Researcher: The target is an HTH luxR-type domain-containing protein from Streptomyces: MSIRIAALTSREREVLSLLPTGMTNRKLAAELGVAERTIRSHLTRIVRKLDVESRVAAAVLADRYREIVLATGDVPNEATPEEAISRAEANVPESY

The starting design is a 66-residue minibinder: SKEQEKEFERLIDTYKTQVGSGPGKGTFELYKKLGSNAAEEDDDEYLAEVIREFSKFLKRELKAMQ

Co-folded model of the target and the binder:
């Protein structure tokens, strides 16, 4: 999972990190100063790169891997992302 | 649809009764927040997406309890 998150652009990671807040496309567009269409394009790419079924699944994943998402965004702290992955996997044994 | 909403409401009630504080409780609460925000913002497309994924999650969790 951390490799897939690292494959996102900085903008895509920014959008991903906001998804657990429950913001709609309208609010995301306002927050980032872009059109709703641009947000939809980012979400489509995020969903494909993370290999999830929907933006809702991406939001759940972002919440689960929150430390990795934030660390990949500009913080050179490799030890923390790896710990977060291990704990997240332990909390979702069937990956439902 | 009205059938989808009725099924969803049944799944919610059953989950609360049978699962409560088991694995996936954090994910359940996240889905609730996503749906509440989508409804408040009048985003029907997003809300429908949340209901679909939330229903899938609920069905999966209830089957795992059997």
């Amino acid at each position: 999972m951390s490799i897939r998150i690292a494959a996102l652009t900085s903008r895509e990671r920014e959008v991903l990190s906001l998804l657990p807040t429950g913001m709609t496309n309208r609010k995301l567009a306002a927050e980032l100063g872009v059109a709703e269409r641009t947000i939809r394009s980012h979400l489509t790419r995020i969903v494909r790169k993370l290999d999830v079924e929907s933006r809702v699944a991406a939001a759940v994943l972002a919440d689960r891997y929150r430390e990795i998402v934030l660390a990949t965004g500009d913080v050179p702290n490799e030890a923390t992302p790896e710990e977060a992955i291990s704990r997240a996997e332990a909390n979702v044994p069937e990956s439902y | 649809s009205k059938e989808q909403e009725k099924e969803f409401e049944r799944l919610i009630d059953t989950y609360k009764t049978q699962v409560g504080s088991g694995p996936g409780k954090g994910t359940f609460e996240l889905y609730k927040k996503l749906g509440s925000n989508a409804a408040e913002e009048d985003d029907d497309e997003y809300l429908a997406e949340v209901i679909r994924e939330f229903s899938k999650f609920l069905k999966r969790e209830l089957k795992a309890m059997q």

How does it sit?

Modeller: All structures and binding changes here are computed predictions, unconfirmed by measurement. On the binder's second helix, Leu30, Tyr31 and Leu34 cover the target's Pro20, Val56, Ala59, Val60 and Asp63, while Asn37 and Glu41 meet the target's loop at Gly22 and Thr24. On its third helix, Tyr46 rests against the target's Arg55 and Val56. The binder's Glu53 also touches that valine and lies near the target's own Glu53, which pairs with the binder's Lys56.

Each trial is compared with the template, the best design so far.

Researcher: What does Tyr31 to Asn do?

Modeller: It is predicted to diminish binding. The tyrosine ring lies across the target's Val56 and Val60, whereas the variant has no reliable placement. A small polar amide probably covers those hydrophobic side chains poorly.

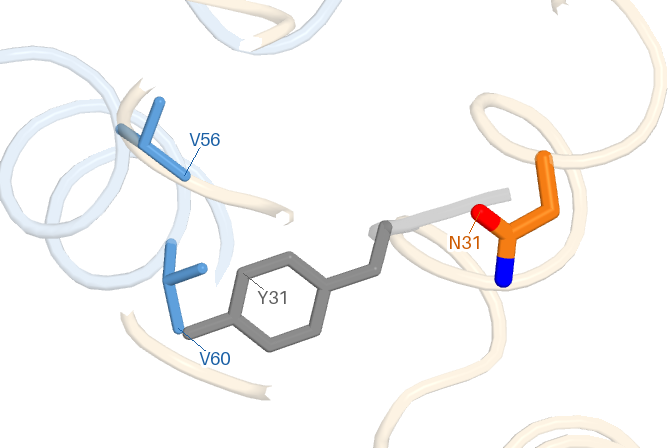
Tyr31 to Asn, overlaid on the template's pose by the target's Val56 and Val60, with the old side chain gray, the new one orange and target residues blue. Each close-up shows one of several predicted models, with close polar atoms joined by dashes; the text follows the consensus of the predictions, so the two can differ.

Researcher: And Lys25 to Arg, in the second helix?

Modeller: Predicted binding is essentially unchanged. Both residues are positive, and neither keeps hold of the target.

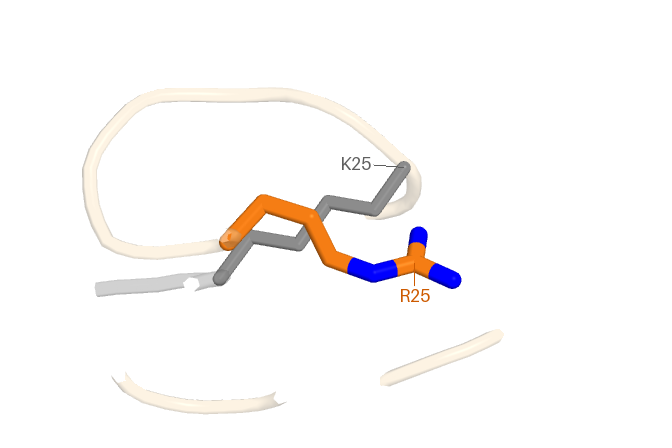
Lys25 to Arg, with no target residue near enough to draw.

Researcher: How about Leu34 to Lys?

Modeller: That gives a poorer predicted binder. Leucine sits against the target's Ala59, but with lysine the docking becomes uncertain. Burying a charge against this nonpolar surface is probably costly.

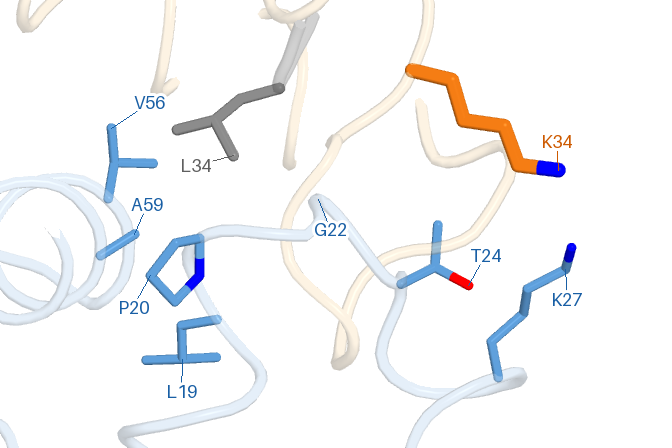
Leu34 to Lys, overlaid on the template's pose near the target's Pro20, Val56 and Ala59.

Researcher: What about Leu62 to Lys, in the third helix?

Modeller: Predicted binding diminishes. Leu62 has no lasting target contact, so the interface doesn't explain why the variant lacks a dependable pose. The leucine may support the binder's own fold.

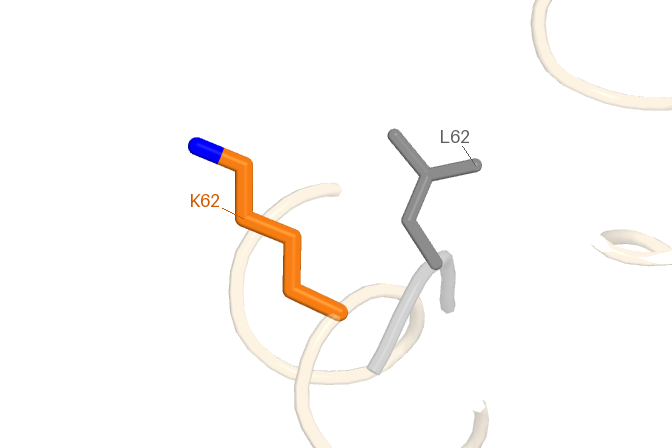
Leu62 to Lys, overlaid on the template's pose, with no target residue within drawing range.

Researcher: Suppose Glu41 to Arg comes with Glu53 to Val?

Modeller: The pair is predicted to diminish binding. The glutamates touch the target's Thr24 and Val56, respectively, and without them no convincing complex emerges. Arg41 might be repelled by the target's Lys27, but neither substitution is isolated.

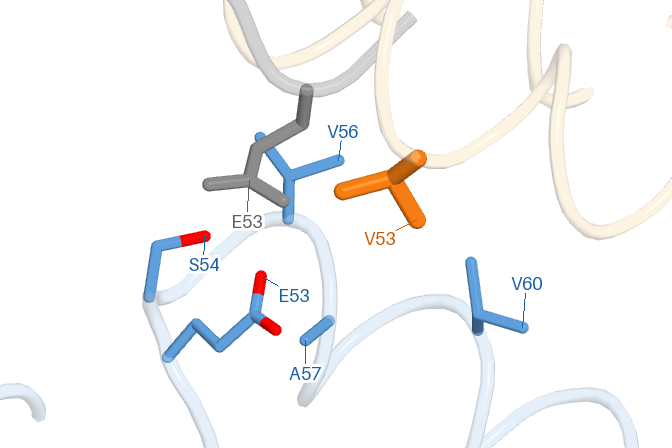
The binder's Glu53 to Val, beside the target's Glu53, Ser54 and Val56.

Researcher: And Leu30 to Thr with Glu41 to Asp?

Modeller: This is a better predicted binder and becomes the template. Thr30 gives up leucine's contact with the target's Pro20, still touches Val60 and Asp63, and adds a hydrogen bond to that aspartate. Asp41 stays against the target's Thr24 and gains a salt bridge to Lys27. Either new polar link could contribute.

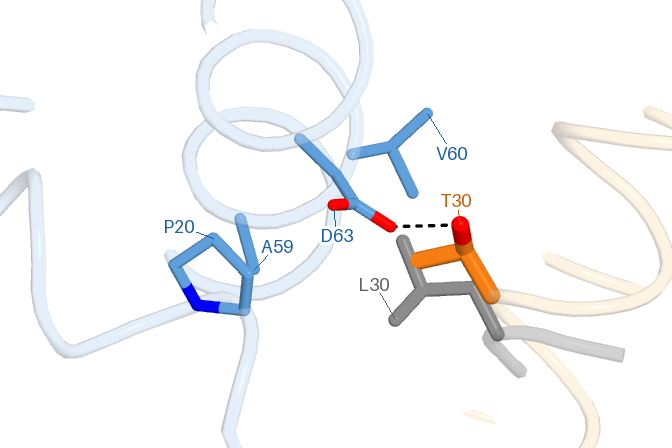
Leu30 to Thr, among the target's Pro20, Ala59, Val60 and Asp63.

Researcher: What follows from Asp43 to Glu, in a loop, with Glu53 to Pro?

Modeller: Predicted binding diminishes sharply. In the template, Asp43 touches the target's Thr24, and the binder's Glu53 hydrogen-bonds to the target's Ser54. The variant cannot be placed with confidence. Proline disrupts helices, making it the likelier cause, though Glu43 may share the blame.

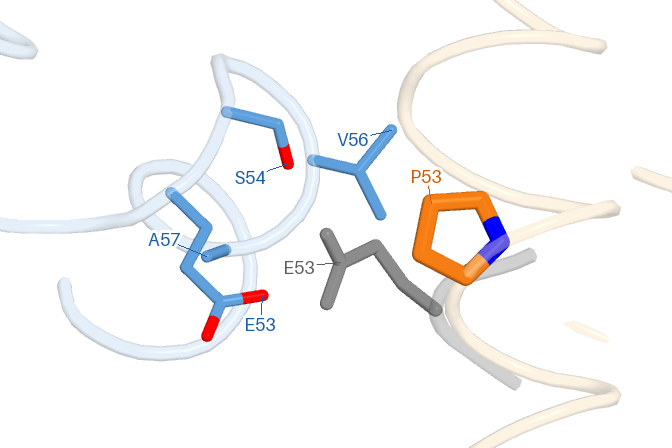
The binder's Glu53 to Pro, overlaid on the template's pose by the target's Glu53, Ser54 and Val56.

Researcher: How does Tyr31 to Ile fare with Leu34 to Phe?

Modeller: Together they make a poorer predicted binder. Phe34 keeps leucine's contacts with the target's Pro20 and Ala59 and adds Gly22 and Val56. However, Ile31 loses tyrosine's hold on the target's Val56 and Val60, and Thr30 slips off Val60 and Asp63. Those losses may outweigh the gains, which include the binder's Glu49 reaching the target's Arg55.

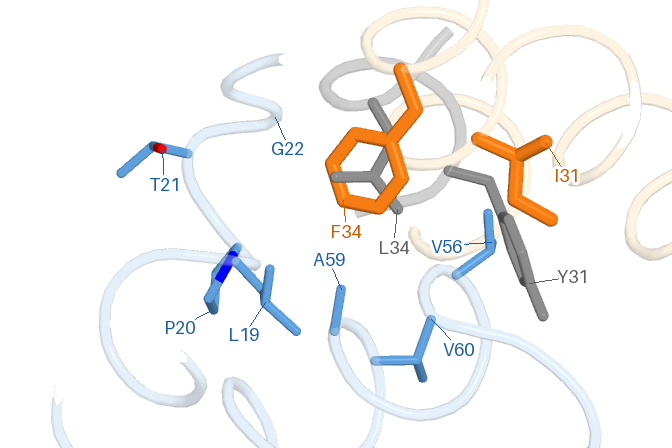
Tyr31 to Ile and Leu34 to Phe, facing the target's Pro20, Gly22, Val56, Ala59 and Val60.

Researcher: What about Thr27 to Asp, in the second helix?

Modeller: It is predicted to boost binding and is carried forward. Threonine only grazes the target's Val60 and Arg64. Aspartate settles against the valine and forms a salt bridge with the arginine, apparently putting an unused target charge to work.

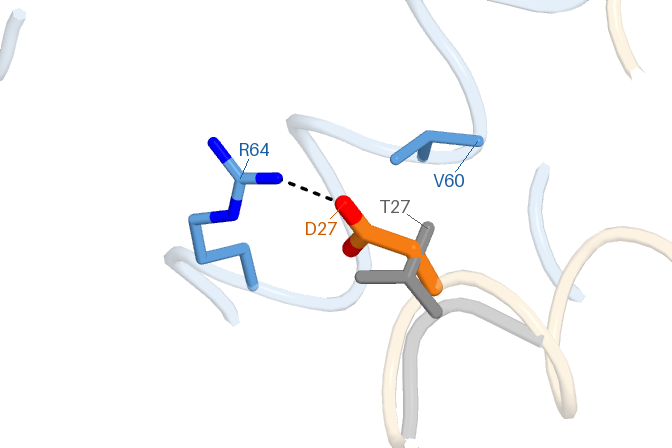
Thr27 to Asp, next to the target's Val60 and Arg64.

Researcher: And Tyr46 to Phe?

Modeller: Predicted binding holds about level, so tyrosine stays. Phenylalanine retains the target's Arg55 and Val56 but no longer reaches Gly22 or Thr24, and the binder's Asp41 fits less closely against the target's Lys27. The ring seems to matter more than its hydroxyl.

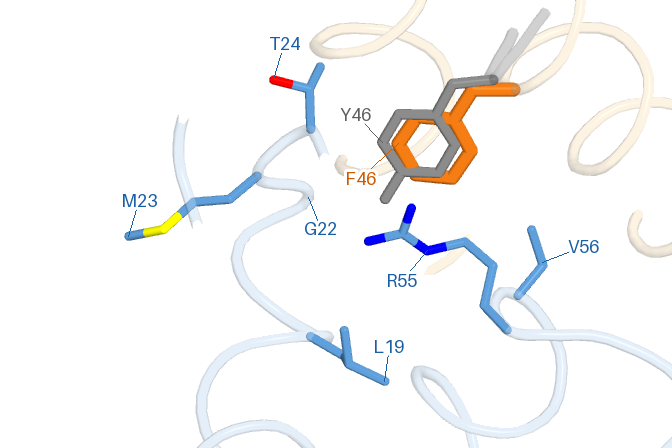
Tyr46 to Phe, with the target's Gly22, Thr24, Arg55 and Val56.

Researcher: What does Tyr31 to Phe do?

Modeller: It yields a better predicted binder, the new template. Both rings cover the target's Val56 and Val60, so the contacts alone don't explain the gain. Perhaps removing a hydroxyl with no partner on the target makes the ring easier to bury.

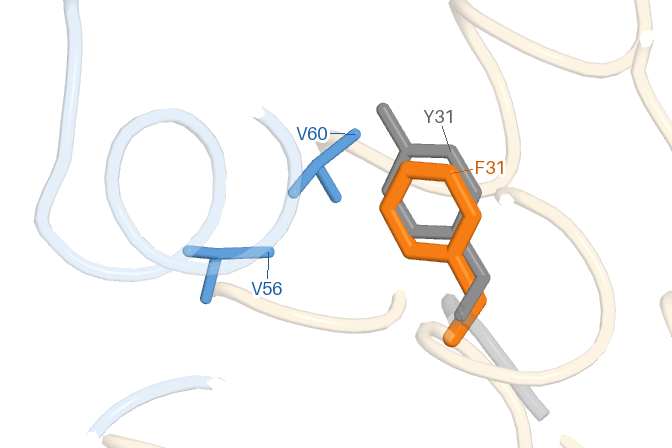
Tyr31 to Phe, against the target's Val56 and Val60.

Researcher: And Gly26 to Arg, in the same helix?

Modeller: This substitution is predicted to boost binding and is kept. Glycine hardly meets the target's Asp63. Arginine lies along it, pairs with its charge and hydrogen-bonds to its backbone, so length and positive charge both seem useful.

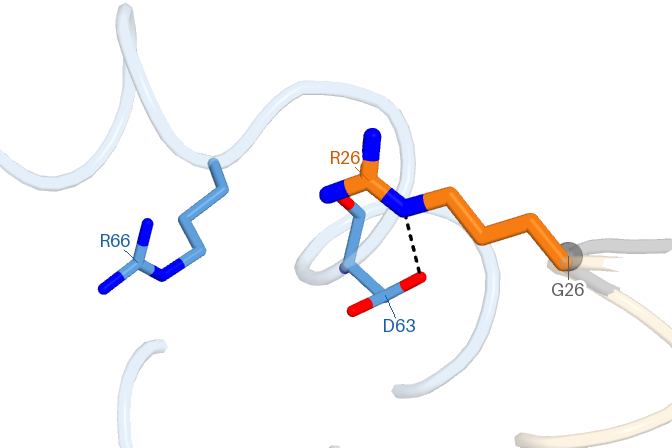
Gly26 to Arg, near the target's Asp63 and Arg66.

Researcher: What happens with Phe31 to Leu plus Leu34 to Glu?

Modeller: The result is a far poorer predicted binder. In the template, these residues together cover the target's Pro20, Gly22, Val56, Ala59 and Val60, while the variant has no trustworthy pose. Losing the ring and burying an acid could each be harmful.

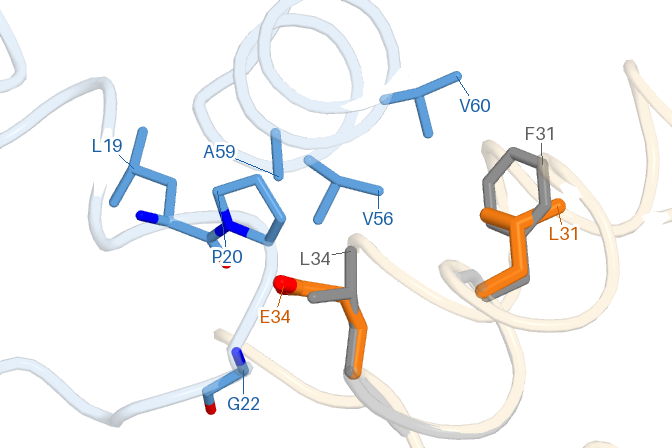
Phe31 to Leu and Leu34 to Glu, overlaid on the template's pose by the target's Pro20, Val56, Ala59 and Val60.

Researcher: How about Tyr46 to Trp?

Modeller: It is predicted to diminish binding greatly. Tryptophan still meets the target's Arg55 and Val56, but loses tyrosine's contact with Thr24 and its hydrogen bond to the Gly22 backbone, which the binder's Asn37 takes up. Since phenylalanine is tolerated without a hydroxyl, bulk is the likelier problem.

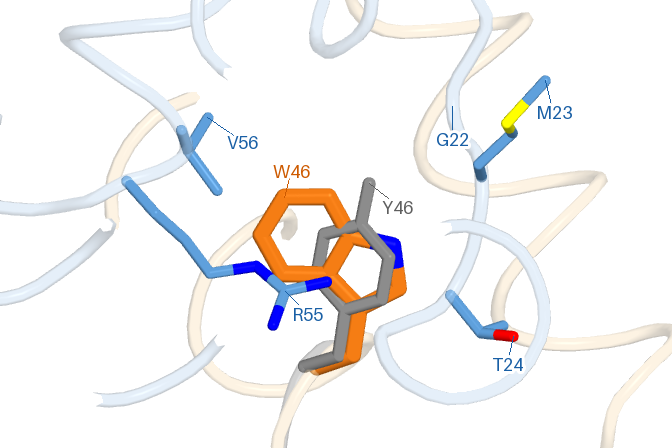
Tyr46 to Trp, with the target's Gly22, Thr24, Arg55 and Val56.

Researcher: And Phe31 to Trp?

Modeller: That is a much poorer predicted binder. Both residues touch the target's Val56 and Val60, so no lost contact accounts for it. The larger double ring may fit awkwardly between the helices.

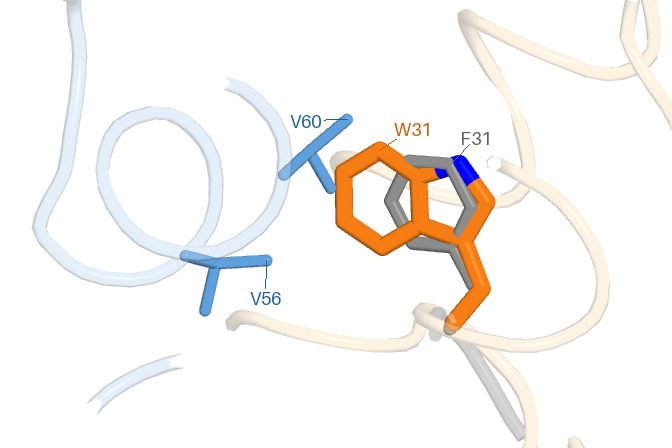
Phe31 to Trp, against the target's Val56 and Val60.

Researcher: What about Arg26 to His?

Modeller: Predicted binding diminishes. Histidine still touches and hydrogen-bonds to the target's Asp63, but arginine's salt bridge and backbone bond disappear. A shorter, mostly neutral side chain seems a weaker partner for that acid.

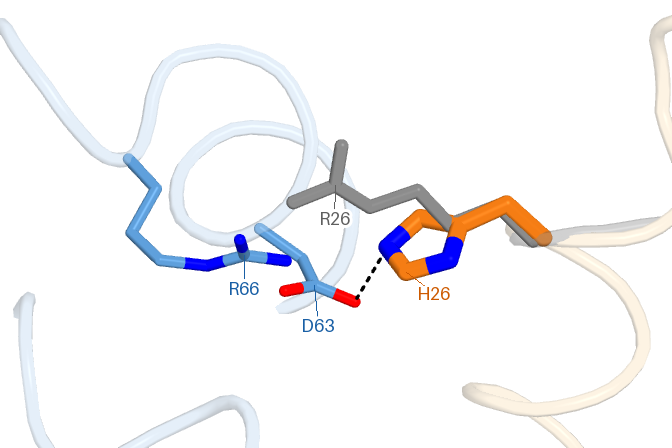
Arg26 to His, near the target's Asp63 and Arg66.

Researcher: And Asp43 to Val with Arg52 to Lys?

Modeller: The combination is predicted to diminish binding steeply. The original residues only brush the target's Thr24 and Ser54. Lys52 makes no persistent contact, while Val43 and Tyr46 meet the target's terminal Tyr96. Meanwhile Asp41 and Tyr46 lose their hydrogen bonds to the target's loop, and Leu34 leaves the target's Val56. This rearrangement may explain the drop, whichever substitution drives it.

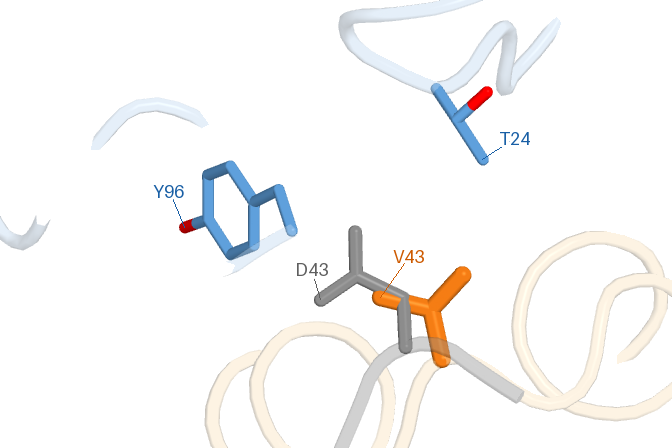
Asp43 to Val, with the target's Thr24 and Tyr96.

Researcher: What comes of Gln4 to Leu, in the first helix, with Leu34 to Gln?

Modeller: They give a better predicted binder, and both enter the template. Position 4 stays clear of the target. Gln34 drops leucine's contacts with the target's Pro20 and Ala59, keeps Gly22 and Val56, and hydrogen-bonds to the Val56 backbone. The binder's Thr30 now reaches the target's Ala59, and its Glu40 pairs with the target's Lys27, although Arg26 and Thr30 loosen their hold on the target's Asp63. A neutral amide with a bonding partner may suit this spot where lysine does not, but Leu4 could also contribute through the fold.

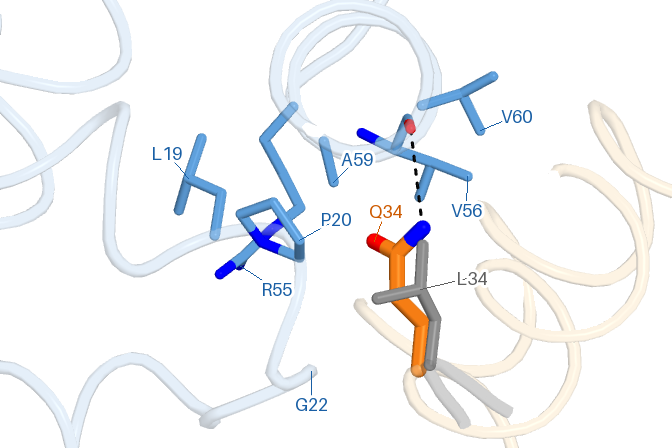
Leu34 to Gln, among the target's Pro20, Gly22, Val56 and Ala59.

Researcher: And Lys33 to Tyr with Asn37 to Trp?

Modeller: Predicted binding is about the same, so the template stands. Tyr33, like lysine, only skims the target's Pro20 to Gly22. Trp37 keeps the target's Gly22, adds contact with Met23 and Lys27, and trades asparagine's hydrogen bond to Lys27 for one to the Thr21 backbone. The binder's Glu40 loses its salt bridge, so gains and losses may cancel.

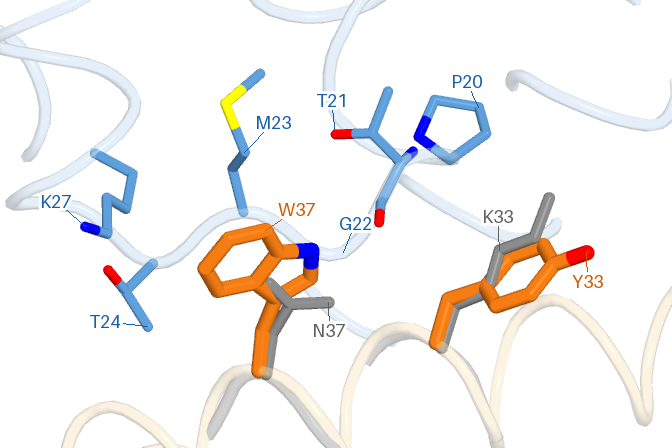
Lys33 to Tyr and Asn37 to Trp, along the target's Pro20 to Thr24 and Lys27.

Researcher: Which design comes out best overall?

Modeller: The one carrying Gln4 to Leu, Gly26 to Arg, Thr27 to Asp, Leu30 to Thr, Tyr31 to Phe, Leu34 to Gln and Glu41 to Asp. It is a far better predicted binder than the start, with a confidently modelled interface.

Its sequence is: SKELEKEFERLIDTYKTQVGSGPGKRDFETFKKQGSNAAEDDDDEYLAEVIREFSKFLKRELKAMQ

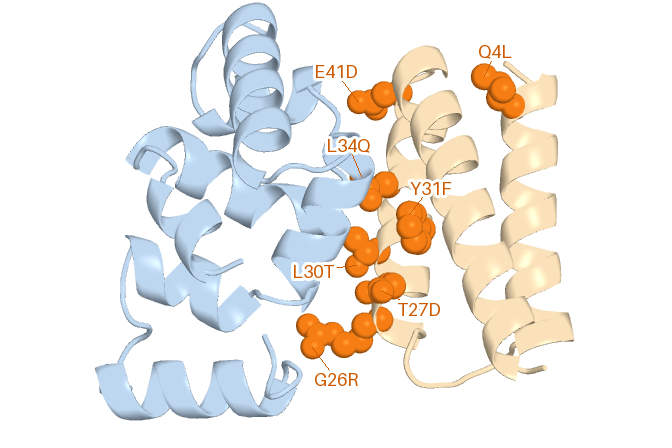
The final complex, with the target pale blue, the binder pale orange and side chains that differ from the start as orange spheres.

Researcher: What does this target want from a binder?

Modeller: The predictions favor a snug hydrophobic centre ringed by matched charges. The target's Val56 and Val60 prefer phenylalanine at binder position 31, and its Arg55 and Val56 accept tyrosine or phenylalanine at 46. Nearby, binder Thr30 covers the target's Ala59 and Val60, and binder Gln34 bonds to the target's Val56 backbone, though each arrives with another substitution.

Around the rim, the clearest predicted gains come from binder Arg26 facing the target's Asp63 and binder Asp27 facing its Arg64. The best design also sets Asn37, Glu40 and Asp41 against the target's Lys27, and Lys56 against the target's Glu53.

On the binder, the predictions argue against tryptophan at 31 or 46, asparagine at 31, histidine at 26, and lysine at 34 or 62. More tentatively, since they appear only in pairs, they disfavor aliphatic residues at 31, glutamate at 34, and replacing Asp43 or Glu53.